Engineer: The target is a Restriction endonuclease type IV Mrr domain-containing protein from unclassified Thermoplasmatales, possibly just one domain of it: MYPFYQESELINPVSEYFKDKGYKVRYEIRIGFCRADIVAFKDEKTTAVELKLRDWKKAIVQAKNYQLGTNYVYIAIPLSRVYNFLRKAEHYIKNEGIGLLIINEKTLKVNKYINAKHSKKQIGNISFDAVNKKMFKPSKYKFL

The starting binder is a 112-residue nanobody: EVQLVESGGGLVQAGGSLRLSCVASGINVDDSNLAWYRQPPGNERDWVATILVDLIRYADSVKGRFTVSRDNAKNTLYLQMNSLEPEDTATYYCWDNDNDIWGQGTLVTVSS

The predicted pose of the binder on its target:
């Protein structure tokens, strides 16, 4: 119940946050050498999201990789864990232009806490059309 | 539609206190990511404080002097400003980060 026990529990709240803002979302999308948990598309704008409960260093490495292939990158953290994350990682993610989403475990509301900056190191932009060719089935840790 | 309306600004002497209000509609202040910013004359907007549920943060320049609070029944965010200094003179804005909505601002002038 509280707190979240698995990263897959963050998928639906974050997906609904983007859908409510007019984005289309796709799951487990390869960008470089990692798979982004969620990529949100609106017009030509692309946003990758890494869902994380712990291990802020790994989260940053993955997020930096997604900046090669999307305009914006966020890390999403539960509210109950955000103080520890900020204490260790806030300076790093701000310097890298990585944003932060916070999920309230009780209400499932998602808030944008740190704005992502447009990536300066993009070498491409993931295509909605190419991703949309597939029937989208979530991985083993989410239901849709 | 989201709207934010600030009030409570005015002229106050150094050392004095003032409470600003931000009345919200279209959102609930109890679970929104809201912030106070201020814009000194001729300068850019500076972050003052942020509140999201029980996560409250302040700029170093205002810690210990300013306090953010809210009244959920009135859907209102407050900024209590104590020990005011002339450097606190600015137009103060309420901001909804998720929707990127600003209020119109309320002017605070601190005289020496």
């Amino acid at each position: 119940m509280y707190p979240f026990y698995q990263e897959s529990e963050l998928i639906n709240p974050v997906s609904e946050y983007f859908k409510d803002k007019g984005y289309k979302v796709r799951y487990e999308i390869r960008i470089g050498f990692c798979r982004a948990d969620i990529v949100a598309f609106k017009d030509e704008k692309t946003t990758a999201v890494e869902l994380k409960l712990r291990d802020w260093k790994k989260a940053i490495v993955q997020a930096k990789n997604y900046q090669l292939g999307t305009n914006y990158v966020y890390i999403a953290i539960p509210l109950s864990r955000v103080y520890n994350f900020l204490r260790k990682a806030e300076h790093y993610i701000k310097n890298e232009g990585i944003g932060l989403l916070i999920i309230n475990e009780k209400t499932l509301k998602v808030n944008k806490y740190i704005n992502a900056k447009h990536s300066k190191k993009q070498i491409g932009n993931i295509s909605f059309d190419a991703v949309n060719k597939k029937m989208f089935k979530p991985s083993k840790y989410k239901f849709l | 539609e989201v709207q934010l309306v600030e009030s409570g600004g005015g002229l106050v002497q150094a050392g004095g206190s003032l409470r600003l209000s931000c009345v919200a509609s279209g959102i609930n202040v109890d679970d929104s990511n809201l912030a106070w910013y201020r814009q000194p004359p001729g300068n850019e907007r500076d972050w003052v404080a942020t509140i999201l549920v029980d996560l409250i943060r302040y700029a170093d320049s205002v810690k210990g002097r300013f306090t953010v609070s809210r009244d959920n029944a009135k859907n209102t965010l407050y900024l209590q400003m104590n020990s005011l200094e002339p450097e606190d003179t600015a137009t103060y804005y309420c901001w909804d980060n998720d929707n990127d909505i600003w209020g119109q601002g309320t002017l605070v002038t601190v005289s020496s």

How does it sit?

Analyst: All structures and effects here come from predictions and may not reflect real binding. Numbering is sequential along each chain, not by an antibody scheme.

The binder's CDR1 and CDR3 meet a target strand bearing Lys109, Asn111, Lys112 and Tyr113. In CDR2, Leu52, Val53 and Leu55 cover a hydrophobic patch formed by the target's Leu79, Tyr83, Ile102 and Tyr113, while Arg57 pairs with the target's Glu90.

Engineer: The first round changes asparagine 33 to glutamine in CDR1 and asparagine 97 to threonine in CDR3. Both asparagines hydrogen-bond to the target's Lys112 backbone, and Asn33 also rests on Asn111. Does this make a better binder?

Analyst: No, a worse one is predicted, with no reliable pose. Changing the side chains' reach may disrupt those backbone bonds, but neither mutation can be blamed separately.

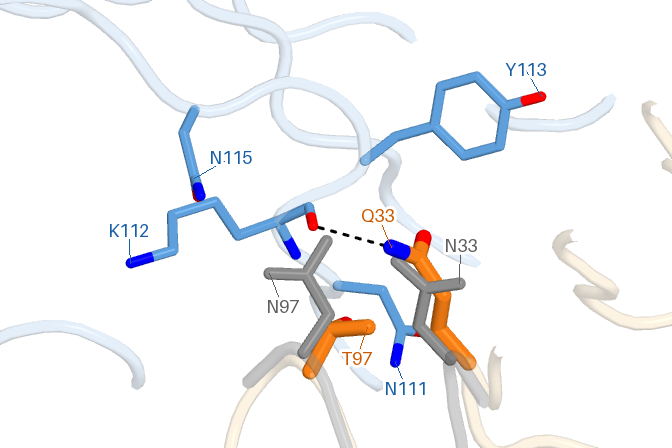
Asparagine 33 to glutamine and asparagine 97 to threonine near target Asn111, Lys112, Tyr113 and Asn115, with old side chains gray, new ones orange and target residues blue. Here and below, any dashes link polar atoms that lie close in one sampled model; the text goes by what most predictions agree on, which may be fewer bonds.

Engineer: Next come serine 32 to tyrosine in CDR1 and aspartate 100 to glutamate in CDR3. Ser32 grazes the target's Lys109 and Asn111, and Asp100 has no steady contact. Is the result better or worse?

Analyst: Better, by prediction, and it becomes the parent sequence, the design later mutations build on. Tyr32 lies against the target's Lys109 and Glu100 forms a salt bridge with Lys112, although the binder's Asp31 loses its salt bridge and backbone bond to Lys109. Greater reach could help at either position.

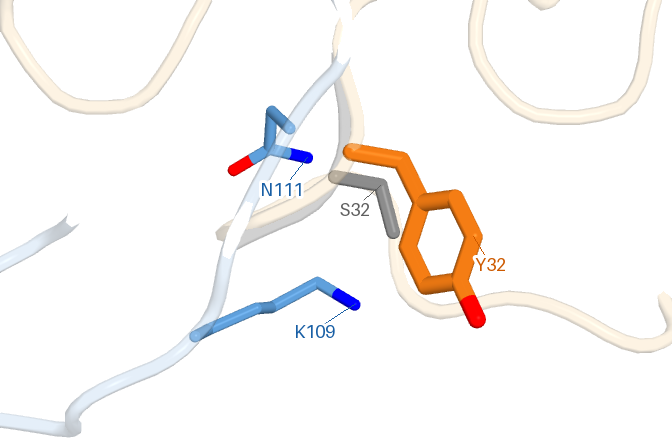
Serine 32 to tyrosine beside target Lys109 and Asn111.

Engineer: Asn33 now bonds to the target's Lys112 backbone and touches Tyr113. If I skip asparagine 33 to tyrosine, do I miss a better binder?

Analyst: Yes, it is expected to bind better, so Tyr33 joins the parent sequence. It packs against the target's Asn111 and Tyr113 and makes a backbone hydrogen bond with Asn111. The binder's Asp98 also gains salt bridges to the target's Lys21 and Lys109. A larger, less polar side chain probably covers this strand more fully.

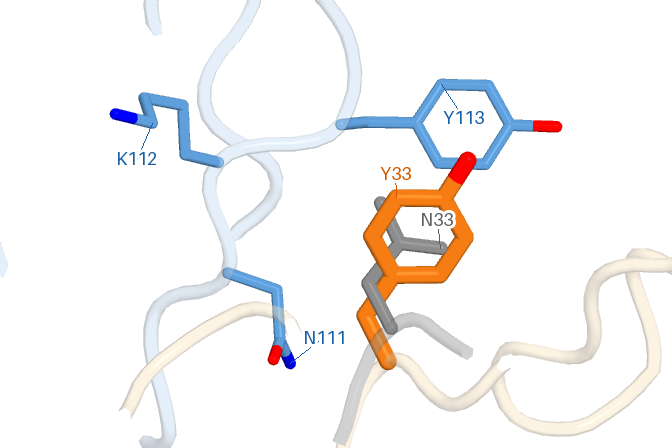
Asparagine 33 to tyrosine beside target Asn111, Lys112 and Tyr113.

Engineer: Tyr32 leans on the target's Lys109, and Tyr33 on Asn111 and Tyr113. What do tyrosine 32 to aspartate and tyrosine 33 to glutamine together do to the interaction?

Analyst: They loosen it greatly in the prediction, leaving no dependable pose. Replacing both rings with polar groups probably strips away much of CDR1's packing.

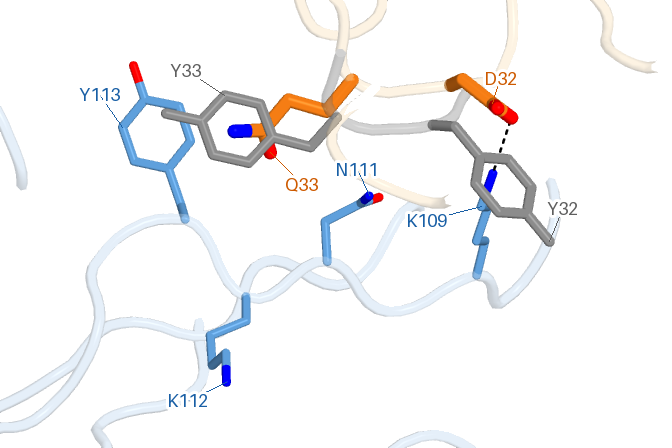
Tyrosine 32 to aspartate and tyrosine 33 to glutamine near target Lys109, Asn111, Lys112 and Tyr113.

Engineer: Does reverting tyrosine 32 to serine, taking its ring off the target's Lys109, improve the binder?

Analyst: No, predicted binding weakens. Ser32 hydrogen-bonds to Lys109 and the binder's Asp31 regains its salt bridge there, but Asp31 and Tyr33 lose their backbone bonds with the target's Asn111. So Tyr32 matters in its own right, perhaps by steadying the loop along the strand.

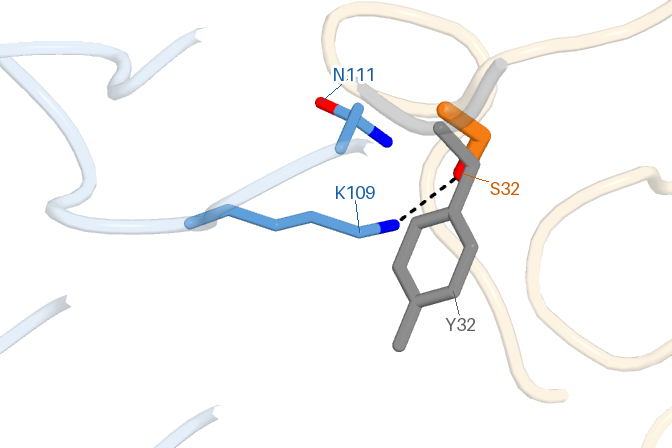
Tyrosine 32 to serine beside target Lys109 and Asn111.

Engineer: How would you assess tyrosine 32 to tryptophan with aspartate 98 to isoleucine? Tyr32 contacts the target's Lys109, while Asp98, in CDR3, forms salt bridges with Lys21 and Lys109 and a backbone bond with Lys21.

Analyst: A far worse binder is predicted, with no trustworthy placement. Isoleucine cannot pair with lysines and tryptophan adds bulk, so either could contribute.

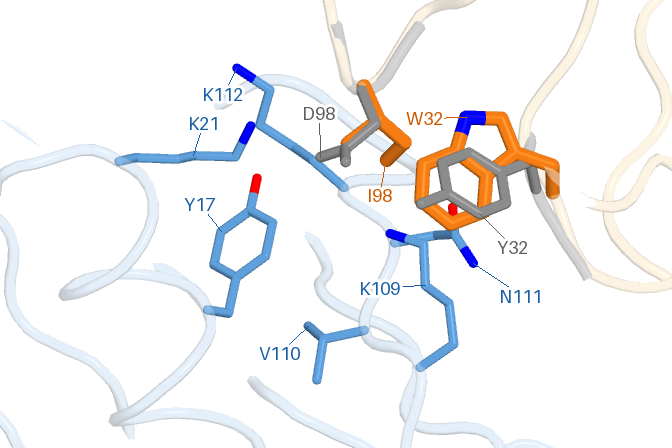
Tyrosine 32 to tryptophan and aspartate 98 to isoleucine, laid onto the parent's pose near target Tyr17, Lys21, Lys109, Asn111 and Lys112.

Engineer: Arg57 forms a salt bridge with the target's Glu90 but sits near the like-charged Lys94. Would dropping arginine 57 to histidine from the panel cost me a better binder?

Analyst: No, computed binding declines. His57 only brushes the target's Tyr113, and the salt bridge is gone. Histidine is shorter and mostly neutral, which suggests that reaching Glu90 is worth the repulsion from Lys94.

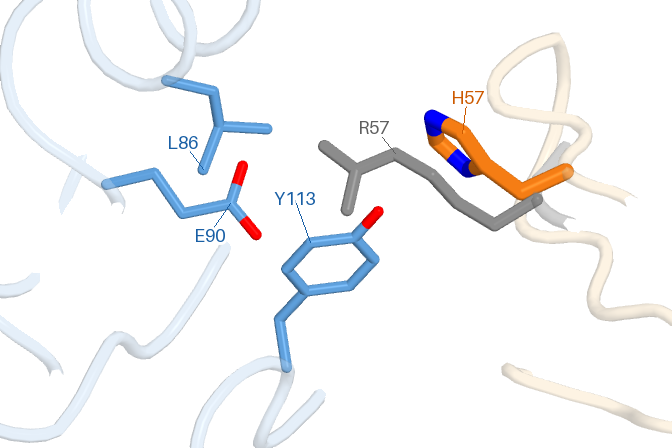
Arginine 57 to histidine near target Leu86, Glu90 and Tyr113.

Engineer: What does tyrosine 32 to aspartate do alone, replacing the ring that rests on the target's Lys109?

Analyst: It sharply loosens the modelled interaction. Asp32 does form a salt bridge with Lys109, but the binder's Asp31 loses a hydrogen bond to the target's Thr107, and Asp98 its salt bridge to Lys21. An exposed charge pair apparently cannot replace a ring lying along lysine's hydrocarbon stem.

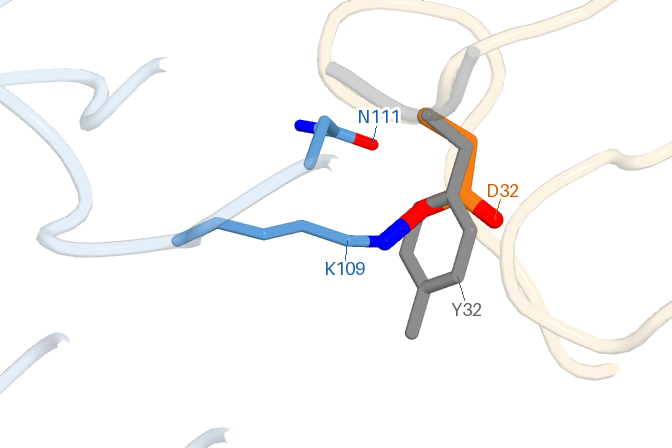
Tyrosine 32 to aspartate beside target Lys109 and Asn111.

Engineer: At that same contact with the target's Lys109, does tyrosine 32 to tryptophan alone make a better binder?

Analyst: No, a worse one is expected. Trp32 still packs against Lys109, so the contacts don't explain the decline. It is milder than when isoleucine 98 accompanied it, suggesting that replacing Asp98 carried its own cost.

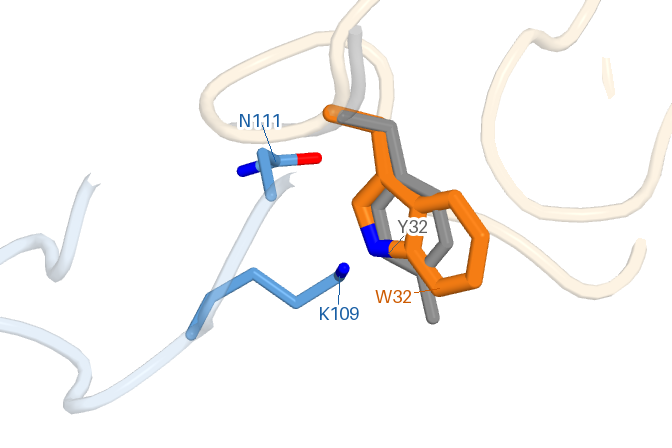
Tyrosine 32 to tryptophan beside target Lys109 and Asn111.

Engineer: Is aspartate 31 to tyrosine for better or worse? Asp31, in CDR1, hydrogen-bonds to the target's Thr107, touches Lys109 and makes a backbone bond with Asn111.

Analyst: Worse, the prediction says. Tyr31 packs against Thr107 and Lys109 without those hydrogen bonds. The binder's Tyr33 also loses its backbone bond with the target's Asn111, and Leu52 leaves Ile102. The ring may push the loop out of alignment.

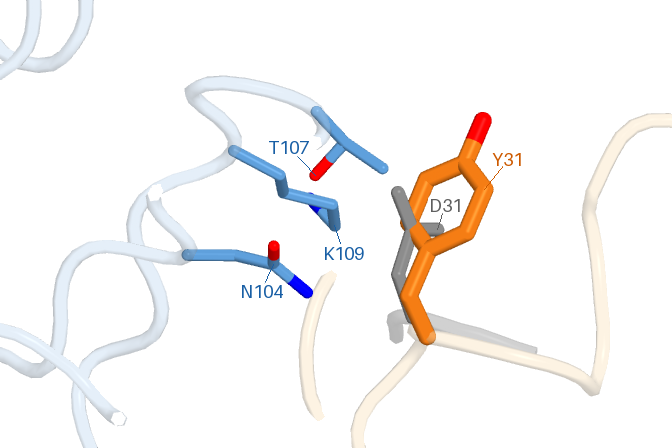
Aspartate 31 to tyrosine near target Asn104, Thr107 and Lys109.

Engineer: Leu55 nestles against the target's Tyr83, Leu86 and Tyr113. If I leave out leucine 55 to phenylalanine, am I missing an improvement?

Analyst: No, predicted binding falls steeply. Phe55 contacts the target's Leu79, Val82 and Tyr83, giving up Leu86 and Tyr113. Although CDR3 gains polar contacts, a rigid ring seems to fit this patch less well than branched leucine.

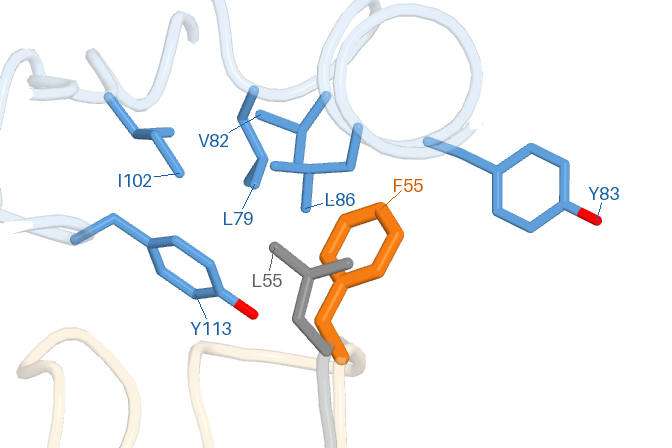
Leucine 55 to phenylalanine among target Leu79, Val82, Tyr83, Leu86, Ile102 and Tyr113.

Engineer: Tell me the effect of arginine 57 to methionine with asparagine 97 to leucine. Arg57 pairs with the target's Glu90, and Asn97 bonds to the Lys112 backbone.

Analyst: The predicted interaction is much looser, with no convincing pose. Neither hydrophobic side chain can make the polar contact it replaces, which plausibly explains the loss, though their shares are unknown.

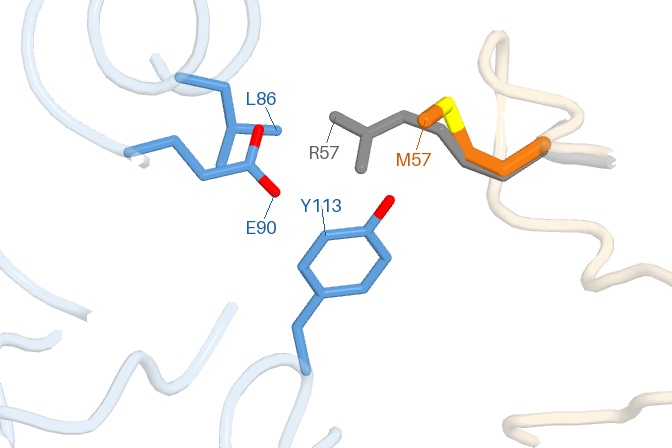
Arginine 57 to methionine, laid onto the parent's pose near target Leu86, Glu90 and Tyr113.

Engineer: Back at Leu55, against the target's Tyr83, Leu86 and Tyr113, does leucine 55 to tyrosine give a better binder?

Analyst: No, a far worse one is predicted. Tyr55 keeps those contacts and adds the target's Val82, so lost contacts are not the explanation. With both aromatic replacements faring badly, I infer that the site prefers leucine's size and shape.

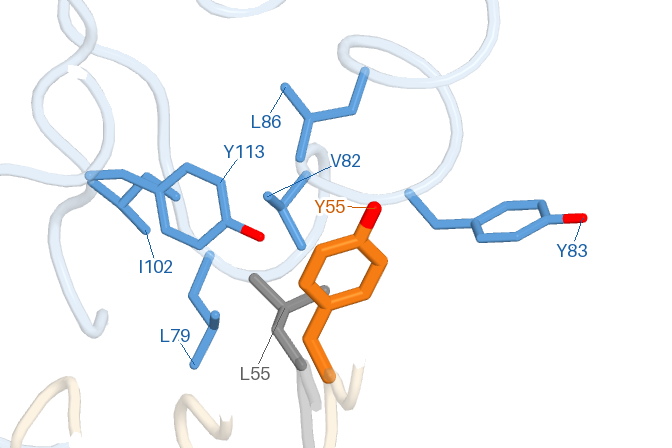
Leucine 55 to tyrosine among target Leu79, Val82, Tyr83, Leu86, Ile102 and Tyr113.

Engineer: Tyr33 covers the target's Asn111 and Tyr113, with a backbone bond to Asn111. Is tyrosine 33 to leucine better or worse?

Analyst: Neither; predicted binding stays comparable, and the parent sequence keeps Tyr33. Leu33 preserves the packing and the backbone bond. This position seems to need nonpolar bulk rather than a ring or hydroxyl specifically.

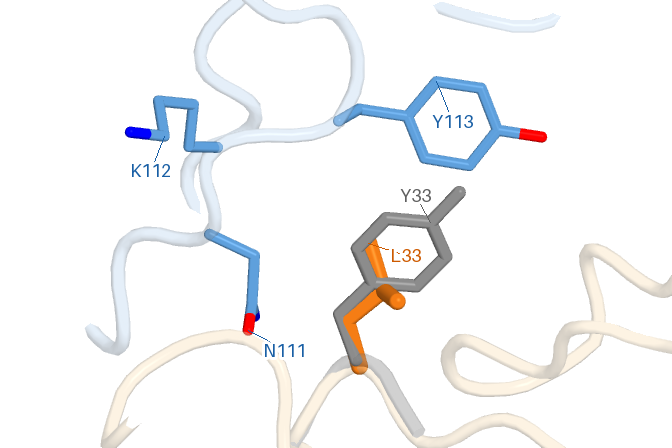
Tyrosine 33 to leucine beside target Asn111, Lys112 and Tyr113.

Engineer: Suppose I drop aspartate 31 to glycine combined with tyrosine 32 to aspartate. Both current residues touch the target's Lys109, and Asp31 bonds to Thr107 and Asn111. Do I lose a better binder?

Analyst: No, binding is expected to decline greatly. Gly31 hardly meets the target, Asp32 pairs with Lys109, and the binder's Tyr33 and Asn97 lose their hydrogen bonds to the strand. Asp32 alone already fares badly, so glycine's part is unclear.

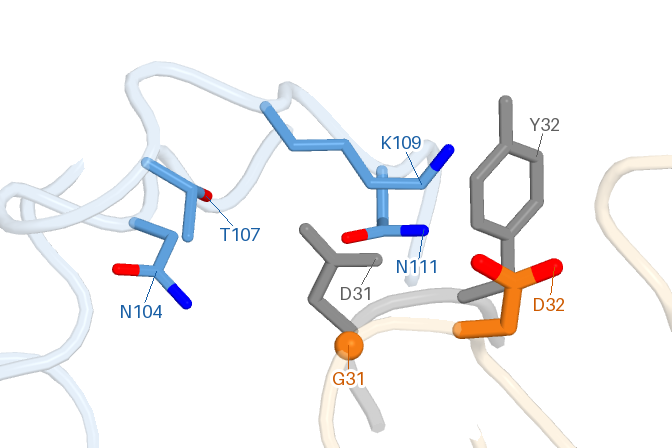
Aspartate 31 to glycine and tyrosine 32 to aspartate near target Asn104, Thr107, Lys109 and Asn111.

Engineer: Thr50, in CDR2, has no steady target contact in the parent sequence. What does threonine 50 to aspartate do?

Analyst: It tightens the predicted interaction, and Asp50 is carried forward. It only skims the target's Tyr113, but other binder residues gain hydrogen bonds: Arg57 to Tyr113, Asn97 to Asn115, and Asp98 to Tyr17. Some contacts go, including Asp98's salt bridge to the target's Lys109. The benefit looks indirect, perhaps through positioning Arg57.

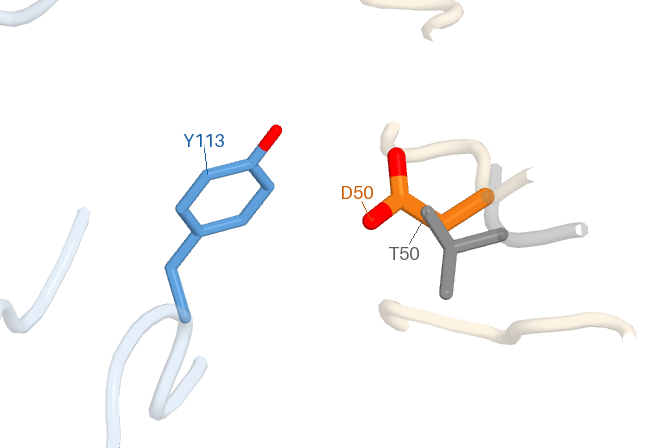
Threonine 50 to aspartate beside target Tyr113.

Engineer: Do tyrosine 33 to tryptophan and aspartate 98 to tyrosine make a better binder? Tyr33 lies on the target's Asn111 and Tyr113, while Asp98 bonds to Tyr17, Lys21 and the Lys112 backbone.

Analyst: No, a much worse one is predicted, in a different pose. Trp33 meets the target's Leu79, Ile102 and Tyr113, while Tyr98 moves to Met1, Leu79, Asn104 and Lys106. Added bulk and the loss of Asp98's polar network could each drive the shift.

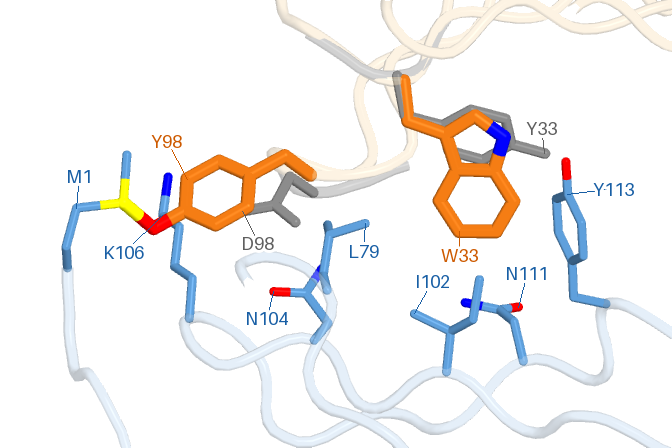
Tyrosine 33 to tryptophan and aspartate 98 to tyrosine, with the old binder laid onto the new pose, near target Met1, Leu79, Ile102, Asn104, Lys106, Asn111 and Tyr113.

Engineer: Which design is best overall?

Analyst: The one carrying Tyr32, Tyr33, Asp50 and Glu100. It is predicted to bind far better than the start, with a confidently modelled interface: EVQLVESGGGLVQAGGSLRLSCVASGINVDDYYLAWYRQPPGNERDWVADILVDLIRYADSVKGRFTVSRDNAKNTLYLQMNSLEPEDTATYYCWDNDNEIWGQGTLVTVSS

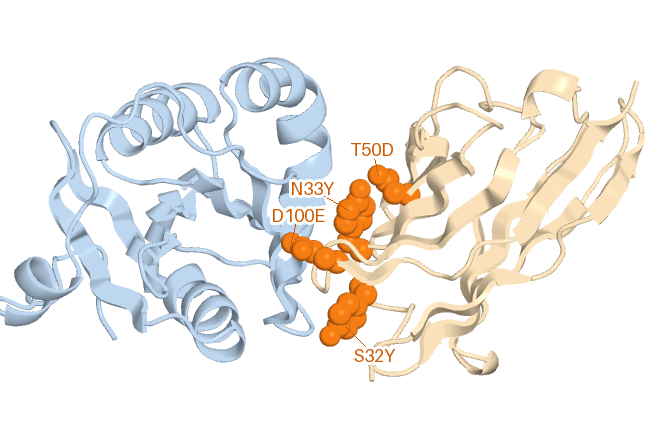
The final complex, with the target pale blue, the binder pale orange and side chains that differ from the start as orange spheres.

Engineer: What does this target want from a binder?

Analyst: The predictions favor a CDR1 lying along the target's strand: Asp31 and position 33 making backbone bonds with Asn111, Tyr32 against Lys109, and tyrosine or leucine at 33 over Asn111 and Tyr113.

In CDR2, they favor aliphatic Leu52, Val53 and Leu55 on the hydrophobic patch, Arg57 reaching the target's Glu90, and aspartate at 50. In CDR3, polar Asn97 and Asp98 hold the target's Lys112 backbone, with Asp98 also engaging Tyr17 and Lys21, though both were only mutated alongside other positions. Glu100's contribution is unproven, since its salt bridge is absent from the final interface.

The predictions argue against aromatic rings at 55, tyrosine at 31, histidine at 57, and serine, tryptophan or especially aspartate at 32, even though it pairs with a target lysine.